The target is an anti-sigma factor antagonist, or possibly one domain of it.

Target sequence: MSQTMSGIDPRSTPHPTEHTVGETTVVELRGEIDIFTAPPLAARLDALTAALHPDLVLDLRSTAFIDCTGLGVLCRARNRTEARYGRLRLVTDSAGFRRILRAVGLAGVFELHSSLNEALAGTPAAVATG

Starting nanobody, numbered sequentially along the chain: QVQLQESGGGLVQAGGSLRLSCAVSGSISIPLGMGWYRQAPGKQREFVASITLAGITEYRDSVKGRFTISRDNAKNTVYLQMNSLKPEDTAVYYCNAEPFGFRLHEPPIRYWGQGTQVTVSS

Predicted structure:
Amino acid sequence: MSQTMSGIDPRSTPHPTEHTVGETTVVELRGEIDIFTAPPLAARLDALTAALHPDLVLDLRSTAFIDCTGLGVLCRARNRTEARYGRLRLVTDSAGFRRILRAVGLAGVFELHSSLNEALAGTPAAVATG
Amino acid sequence: QVQLQESGGGLVQAGGSLRLSCAVSGSISIPLGMGWYRQAPGKQREFVASITLAGITEYRDSVKGRFTISRDNAKNTVYLQMNSLKPEDTAVYYCNAEPFGFRLHEPPIRYWGQGTQVTVSS
């Protein structure tokens, strides 16, 4: 019996890494977003979108694989964010990800940026609100 | 595993119609895209038509206006309605499906059926 907390592989980890830039939470998604990794990711994104005005960046540059379950998690986070008058941005340079979005009718639905700096450039400044 | 099962091929006179069906079975999410290709004797396999989950269609120019692709997402089935058939449409017709989910930095994987013969006689 060697099942341990280290059984979470960083390349397919269900717990993304997070950090804050100003009021924006940046969530770095690594490895695979699928039926095995989606439940803890969804729970975390639900928590991050629970209050009014969620301010999130999901960084997909290290994401290797996504399926319909993974895409559903992203759509849920977007819907929750919009319902709470927030802003959700995705960071990706993947033509494959954009192709999936077009094929499912989600072209133009997500705010996409090719780099983290680009995504954060439009962040509402804490100075602007006080 | 994923299986594609084509049906509806056969022998038909020029000017006639056929409707091909392809059902996707096995443990699979609804396909991101489905399509039809064909291969005549001595020729390379060529694109005929495709349809995405959102219903975006594409057609080979030589079949535009004569063939219509559609899909029934509840049955995981794609159809090809072929009207005004010509002898040059004679080929083995292959269904394909692109699964939902793939490596974001690699080409998509496609599954193929075994093919169904369509023969259009003069």
């Amino acid at each position: 019996m060697s099942q341990t907390m280290s059984g979470i592989d960083p390349r397919s980890t269900p717990h993304p890494t997070e950090h804050t830039v100003g009021e924006t939470t940046v969530v770095e998604l690594r490895g695979e977003i699928d039926i095995f990794t989606a439940p803890p990711l969804a729970a975390r994104l639900d928590a991050l979108t629970a209050a009014l005005h969620p301010d999130l960046v999901l960084d997909l540059r290290s994401t290797a694989f996504i399926d319909c379950t993974g895409l559903g998690v992203l759509c849920r986070a977007r819907n929750r964010t919009e319902a709470r008058y927030g802003r959700l941005r995705l960071v990706t340079d993947s033509a494959g990800f954009r192709r999936i979005l077009r094929a499912v009718g989600l072209a133009g639905v997500f705010e996409l940026h090719s780099s983290l700096n680009e995504a954060l450039a439009g962040t509402p400044a804490a100075v602007a609100t006080g | 595993q994923v299986q594609l099962q084509e049906s509806g091929g056969g022998l038909v006179q020029a000017g006639g119609s056929l409707r091909l069906s392809c059902a996707v079975s096995g443990s699979i999410s609804i396909p991101l895209g489905m399509g039809w290709y064909r291969q005549a004797p001595g020729k390379q396999r060529e694109f005929v038509a495709s349809i995405t989950l959102a219903g975006i269609t594409e057609y080979r120019d030589s079949v535009k206006g004569r063939f219509t692709i559609s899909r029934d997402n509840a049955k995981n089935t794609v159809y090809l309605q072929m009207n005004s058939l010509k002898p040059e449409d004679t080929a083995v017709y292959y269904c394909n499906a692109e699964p939902f989910g793939f490596r974001l930095h690699e080409p998509p994987i496609r599954y193929w059926g075994q093919g169904t013969q369509v023969t259009v006689s003069s």

All structures and binding outcomes here are computed predictions, not measurements.

## Design 1: F100→L

The starting nanobody is the first template. Its F100, in CDR3, rests against target D67, C68, L71 and V104. The F100→L variant shows no predicted gain or loss, so the template stands. Leucine keeps only the contact with target C68, while binder L53 gains a backbone hydrogen bond to target A103. A smaller hydrophobic side chain seems adequate on this largely nonpolar patch.

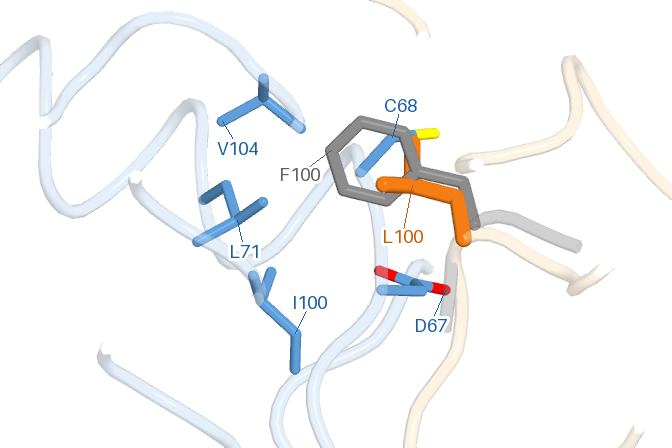
F100→L beside target C68, L71 and V104, with the old side chain gray, the new one orange and target residues blue. Each close-up shows one of several predicted models, with close polar atoms joined by dashes; the text goes by what most predictions agree on, which may be fewer bonds.

## Design 2: F102→L

Binder F102, also in CDR3, makes a backbone hydrogen bond with target I66 and lies against G96, R99 and I100 of a target helix. The verdict on F102→L is unchanged predicted binding, and the replacement is set aside. Leucine retains the hydrogen bond and the contact with target I100, and the bond from binder L53 appears again. The ring's other contacts look dispensable.

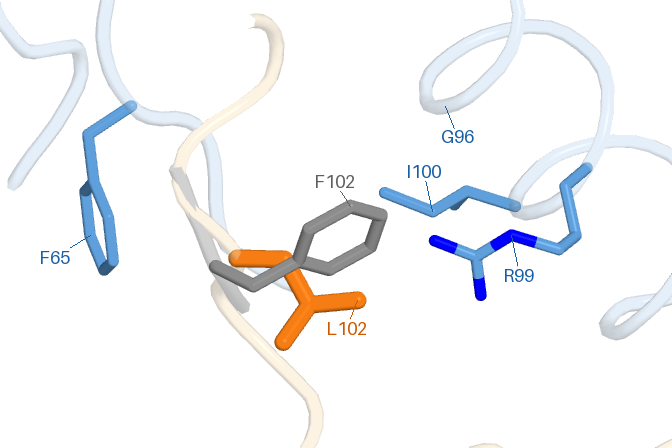
F102→L with target G96, R99 and I100.

## Design 3: R103→N, H105→K and P108→G

In CDR3, R103 forms a salt bridge with target E32 and leans on F65. Binder H105 grazes target R61, T63, D93 and S94, and binder P108 meets target R99. If you make these replacements together, predicted binding goes down sharply, and none is kept. The variant cannot be placed reliably on the target. Losing a salt bridge and loosening the loop with glycine could both hurt, but their effects cannot be separated.

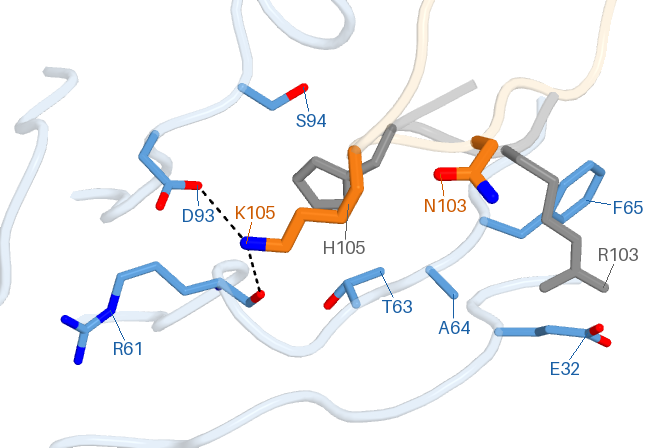
R103→N and H105→K near target E32, F65 and D93.

## Design 4: A54→V

In CDR2, A54 makes a backbone hydrogen bond with target A103 and touches V104. In the A54→V variant, the modelled interaction is weakened, so alanine stays. Valine touches target V104 and G105 but loses the hydrogen bond. Its branched side chain probably keeps the two backbones from approaching closely.

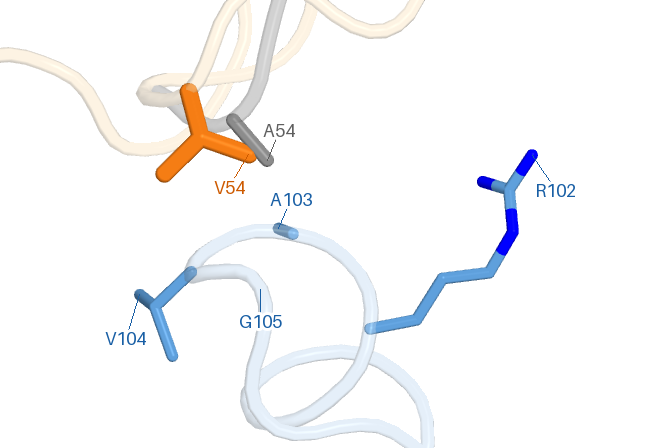
A54→V with target A103, V104 and G105.

## Design 5: L104→D

Binder L104, in CDR3, nestles against target T63, I66 and F97, and its backbone hydrogen-bonds to target A64 and S94. The L104→D variant is predicted to bind about as well, and the template stands. Aspartate keeps only the bond to target A64, and binder F100 loses touch with target L71. A charge in such nonpolar surroundings would usually be costly, and the contacts do not explain the tolerance.

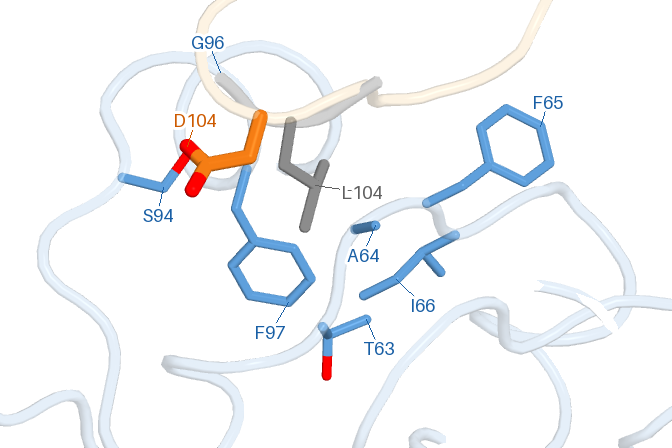
L104→D among target T63, A64, I66 and F97.

## Design 6: L32→S

In CDR1, L32 sits against I100 and A103 on the target helix. The verdict on L32→S is reduced predicted binding, so leucine stays. Serine hardly reaches either residue, although binder L104 picks up a contact with target F65. The likely cost is the loss of hydrophobic cover over this face of the helix.

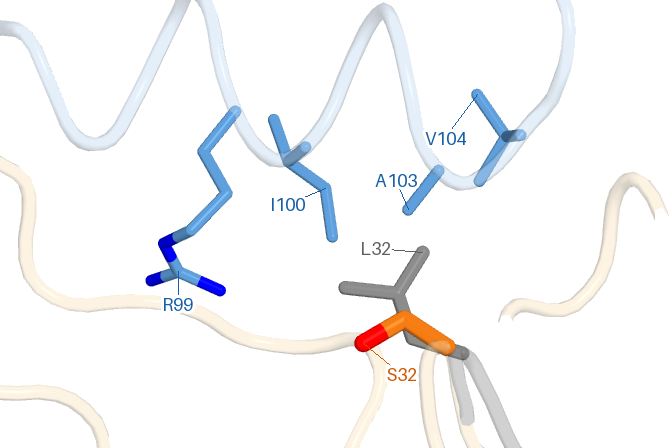
L32→S with target I100 and A103.

## Design 7: H105→Y

Binder H105 only brushes the target loop residues R61, T63, D93 and S94. If you make H105→Y, predicted binding goes up, and this design becomes the template. Tyrosine hydrogen-bonds to target D93 and the backbone of R61, and rests against D93 and S94. Elsewhere, binder E58 gains a salt bridge with target R102. The longer, hydroxyl-tipped ring probably reaches polar partners that histidine engages poorly.

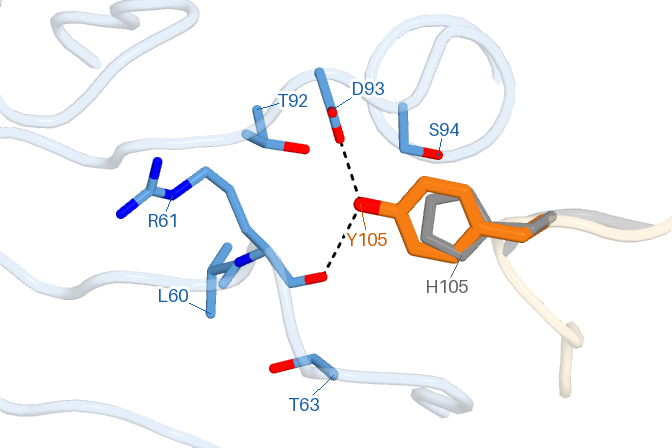
H105→Y with target R61, D93 and S94.

## Design 8: G101→A

Binder G101, in CDR3, lightly touches the target strand at F65, I66 and D67. In the G101→A variant, the modelled interaction is preserved, and the template keeps glycine. Alanine settles against target F65, and binder F102 adds a contact with target I66. A methyl group apparently fits but adds little by itself.

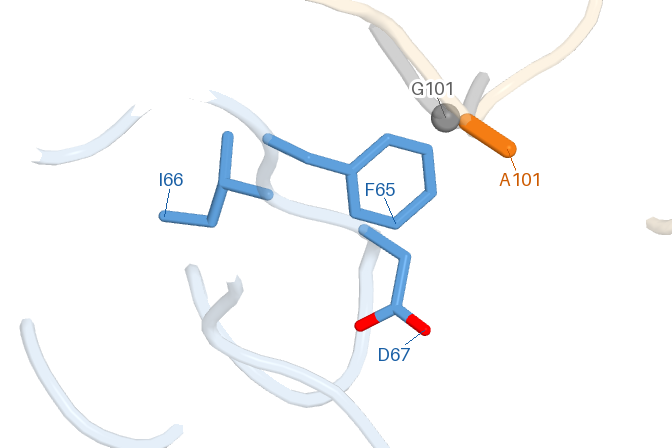
G101→A beside target F65, I66 and D67.

## Design 9: F102→V

In the current template, F102 makes its backbone bond with target I66 and touches I100. The F102→V variant is a keeper: it is predicted to bind better and becomes the template. Valine makes the same contacts, so they do not explain the gain. One possibility is that valine, branched nearer the backbone than leucine or phenylalanine, favors the extended shape needed to pair with the target strand.

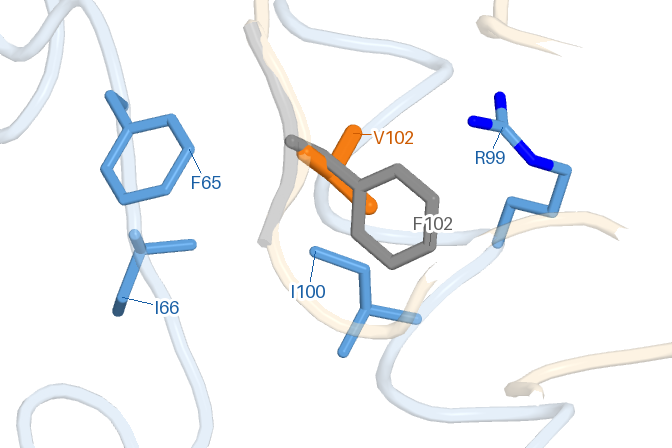
F102→V with target I66 and I100.

## Design 10: G33→F, I56→Q and G101→A

G33 in CDR1 has no lasting contact with the target, I56 in CDR2 lies against target R102, and binder G101 skims the target strand. The verdict on the combination is improved predicted binding, and all three replacements enter the template.

Binder F33 now covers target R99 and A103, Q56 hydrogen-bonds to the backbone of target R102, and A101 meets target F65. Binder F100 also gains a backbone bond with target C68. Meanwhile, binder P108 loses its contact with target R99, and binder R110 comes near that like charge. No replacement can take sole credit, and G101→A alone was neutral in an earlier template.

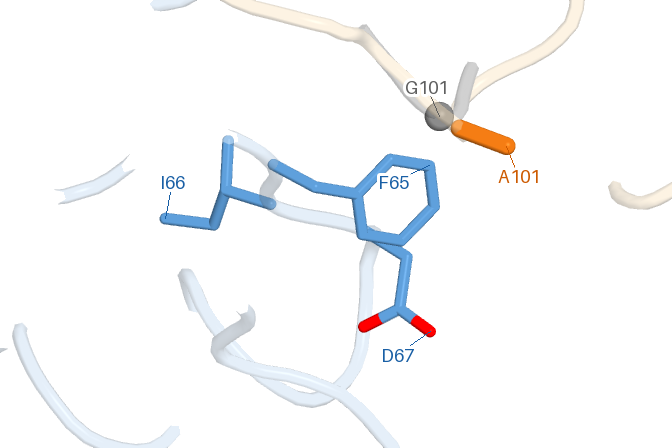
G101→A with target F65, I66 and D67.

## Design 11: Q56→D, A101→G and Y105→H

Binder Q56 bonds to the backbone of target R102, A101 touches target F65, and Y105 engages target R61, D93 and S94. If you make these replacements, predicted binding falls steeply, and the template stands. Aspartate and glycine only graze the target. Histidine bonds to the backbones of target R61 and T63 but misses D93, and the backbone bond between binder F100 and target C68 disappears. Undoing the earlier tyrosine gain probably contributes, though the other losses may too.

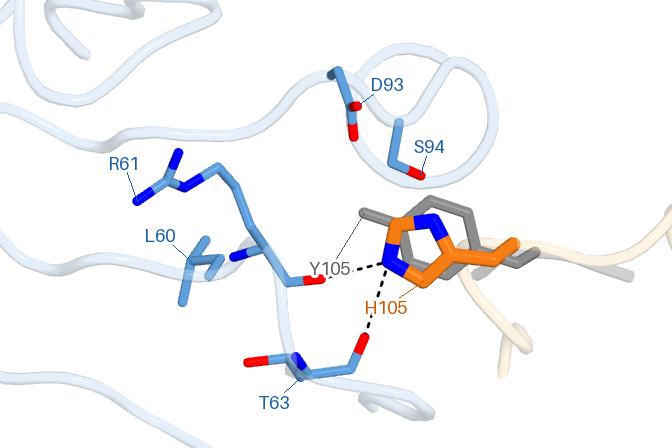
Y105→H with target R61, T63 and D93.

## Design 12: F100→R

Binder F100 now contacts target D67, C68, L71, I100 and V104, and has its backbone bond to C68. In the F100→R variant, the modelled interaction is greatly weakened, so phenylalanine stays. Arginine holds on to target C68 alone, backbone bond included. Neighboring binder residues gain contacts with target D67, G96 and S94, but binder R103 loses its salt bridge to target E32. Since leucine also shed contacts and was tolerated earlier, the likelier problem is a long, charged side chain on a nonpolar patch.

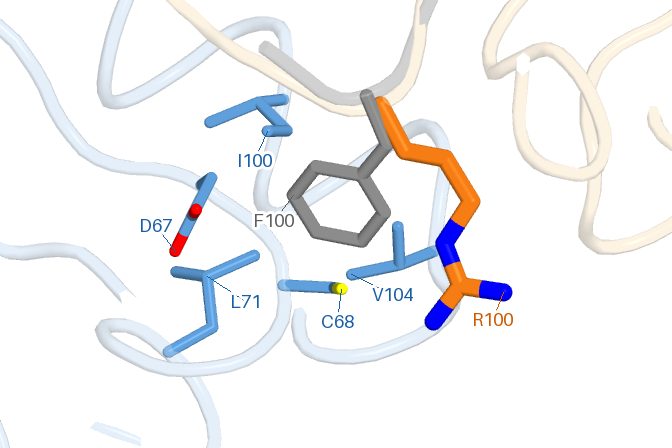
F100→R among target C68, L71, I100 and V104.

## Design 13: F33→D

Binder F33 lies over target R99 and A103. The F33→D variant brings no predicted gain or loss and is not carried forward. Aspartate finds no stable partner, but binder P108 returns to target R99 and binder R110 moves away from that like charge. These shifts may offset the lost ring, or the ring may simply contribute little.

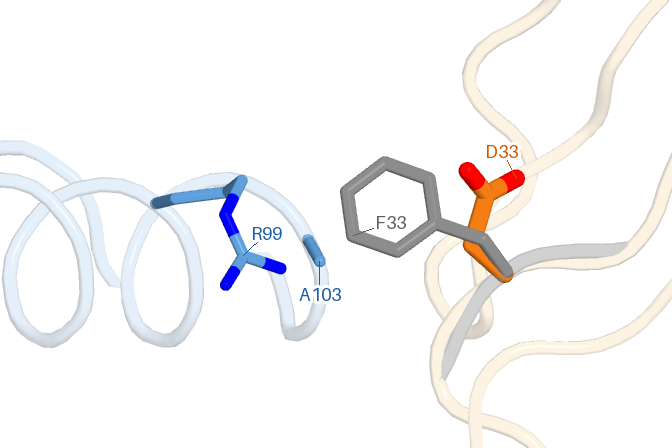
F33→D with target R99 and A103.

## Design 14: F33→I, A101→G and Y105→K

In the template, F33 touches target R99 and A103, A101 meets target F65, and Y105 hydrogen-bonds to target R61 and D93. The verdict on this set is reduced predicted binding, and it is dropped. Isoleucine and glycine make only glancing contact, while lysine trades tyrosine's interactions for a salt bridge with target D93. Binder P108 regains target R99, but binder F100 loses its backbone bond to target C68. Because position 33 tolerates aspartate, the other replacements are the likelier causes.

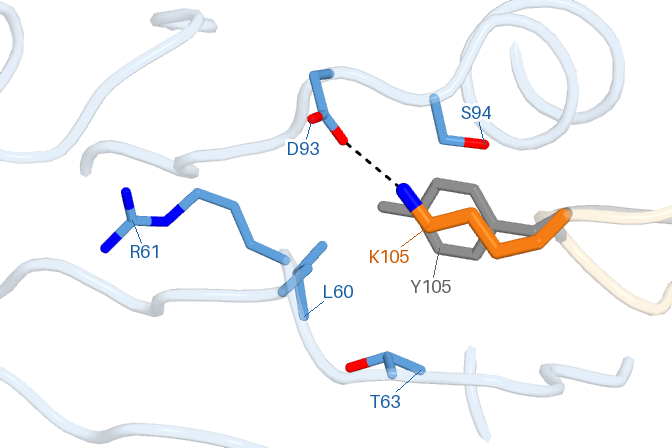
Y105→K with target R61, D93 and S94.

## Design 15: Q56→R, E98→Y and Y105→D

Binder E98, in CDR3, forms a salt bridge with target R99. Binder Q56 bonds to the backbone of target R102, and Y105 to target R61 and D93. If you make these replacements, predicted binding goes down sharply, and the template stands. No dependable bound arrangement emerges. Charge offers a plausible reason: the salt bridge is removed, an arginine is placed near target R102, and an aspartate near target D93. Their separate effects are unknown.

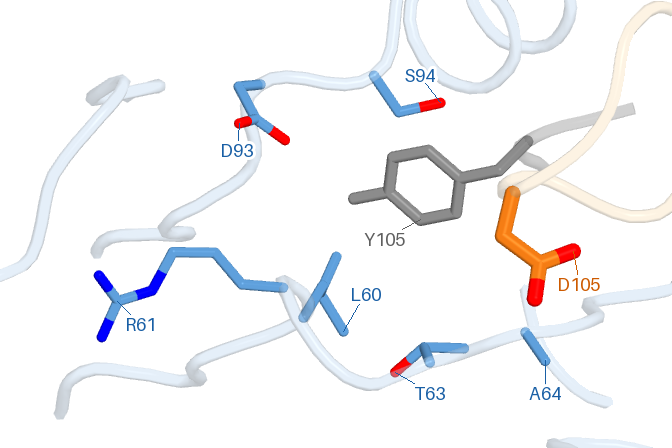
Y105→D near target R61, D93 and S94.

## Design 16: V102→F

Binder V102 pairs its backbone with target I66 and touches I100. In the V102→F variant, the modelled interaction is much weaker, so valine stays. Phenylalanine makes the same local contacts, yet binder F100 loses its backbone bond with target C68. The ring may disturb how CDR3 lies along the strand, which agrees with the earlier preference for valine.

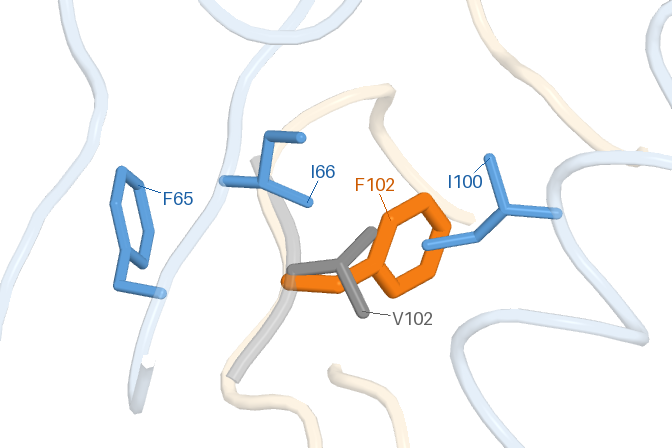
V102→F with target F65, I66 and I100.

## Design 17: F33→Y, A101→M and P108→N

Binder F33 rests on target R99 and A103, A101 touches target F65, and P108 just brushes target R99. This variant is predicted to bind far worse and is dropped. Tyrosine and methionine keep their predecessors' contacts, while asparagine makes none that lasts. Both the backbone bond from binder F100 to target C68 and the salt bridge from binder R103 to target E32 disappear. Methionine's bulk or the loss of proline's rigidity may shift CDR3, but no replacement is isolated.

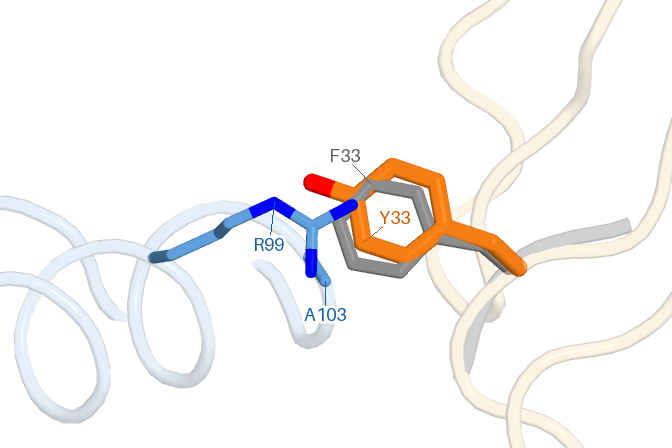
F33→Y with target R99 and A103.

## The resulting nanobody

The best overall is design 10, which carries G33→F, I56→Q, G101→A, F102→V and H105→Y. It has a confidently modelled interface and is predicted to bind far better than the starting nanobody.

Final sequence: QVQLQESGGGLVQAGGSLRLSCAVSGSISIPLFMGWYRQAPGKQREFVASITLAGQTEYRDSVKGRFTISRDNAKNTVYLQMNSLKPEDTAVYYCNAEPFAVRLYEPPIRYWGQGTQVTVSS

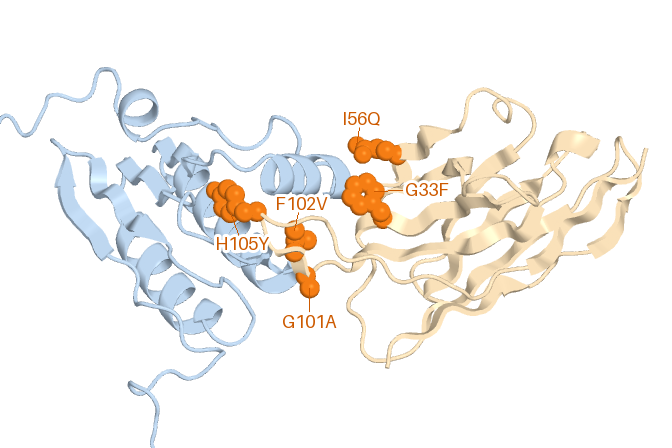
The whole final complex, with the target pale blue, the binder pale orange and side chains that differ from the start as orange spheres.

## What this target wants

The predictions favor a CDR3 that lies along the target strand, with backbone hydrogen bonds from binder positions 100, 102 and 104 to target C68, I66 and A64. The clearest side-chain preferences are valine at binder position 102 and tyrosine at 105, where it reaches target R61 and D93. Binder position 100 suits a hydrophobic residue, phenylalanine or leucine. Against the target helix, the predictions favor hydrophobic leucine at binder position 32 and small alanine at 54.

Glutamine at binder position 56, alanine at 101 and proline at 108 are reasonable to retain, as are the salt bridges from binder E98 to target R99 and binder R103 to target E32, though none has an isolated benefit. Binder positions 33 and 104 appear tolerant, each accepting aspartate.

The replacements to avoid, by these predictions, are arginine at binder position 100, phenylalanine at 102, valine at 54 and serine at 32. Be wary, too, of changes that disturb the backbone pairing or the salt bridges, even when the replaced residue keeps its own contacts.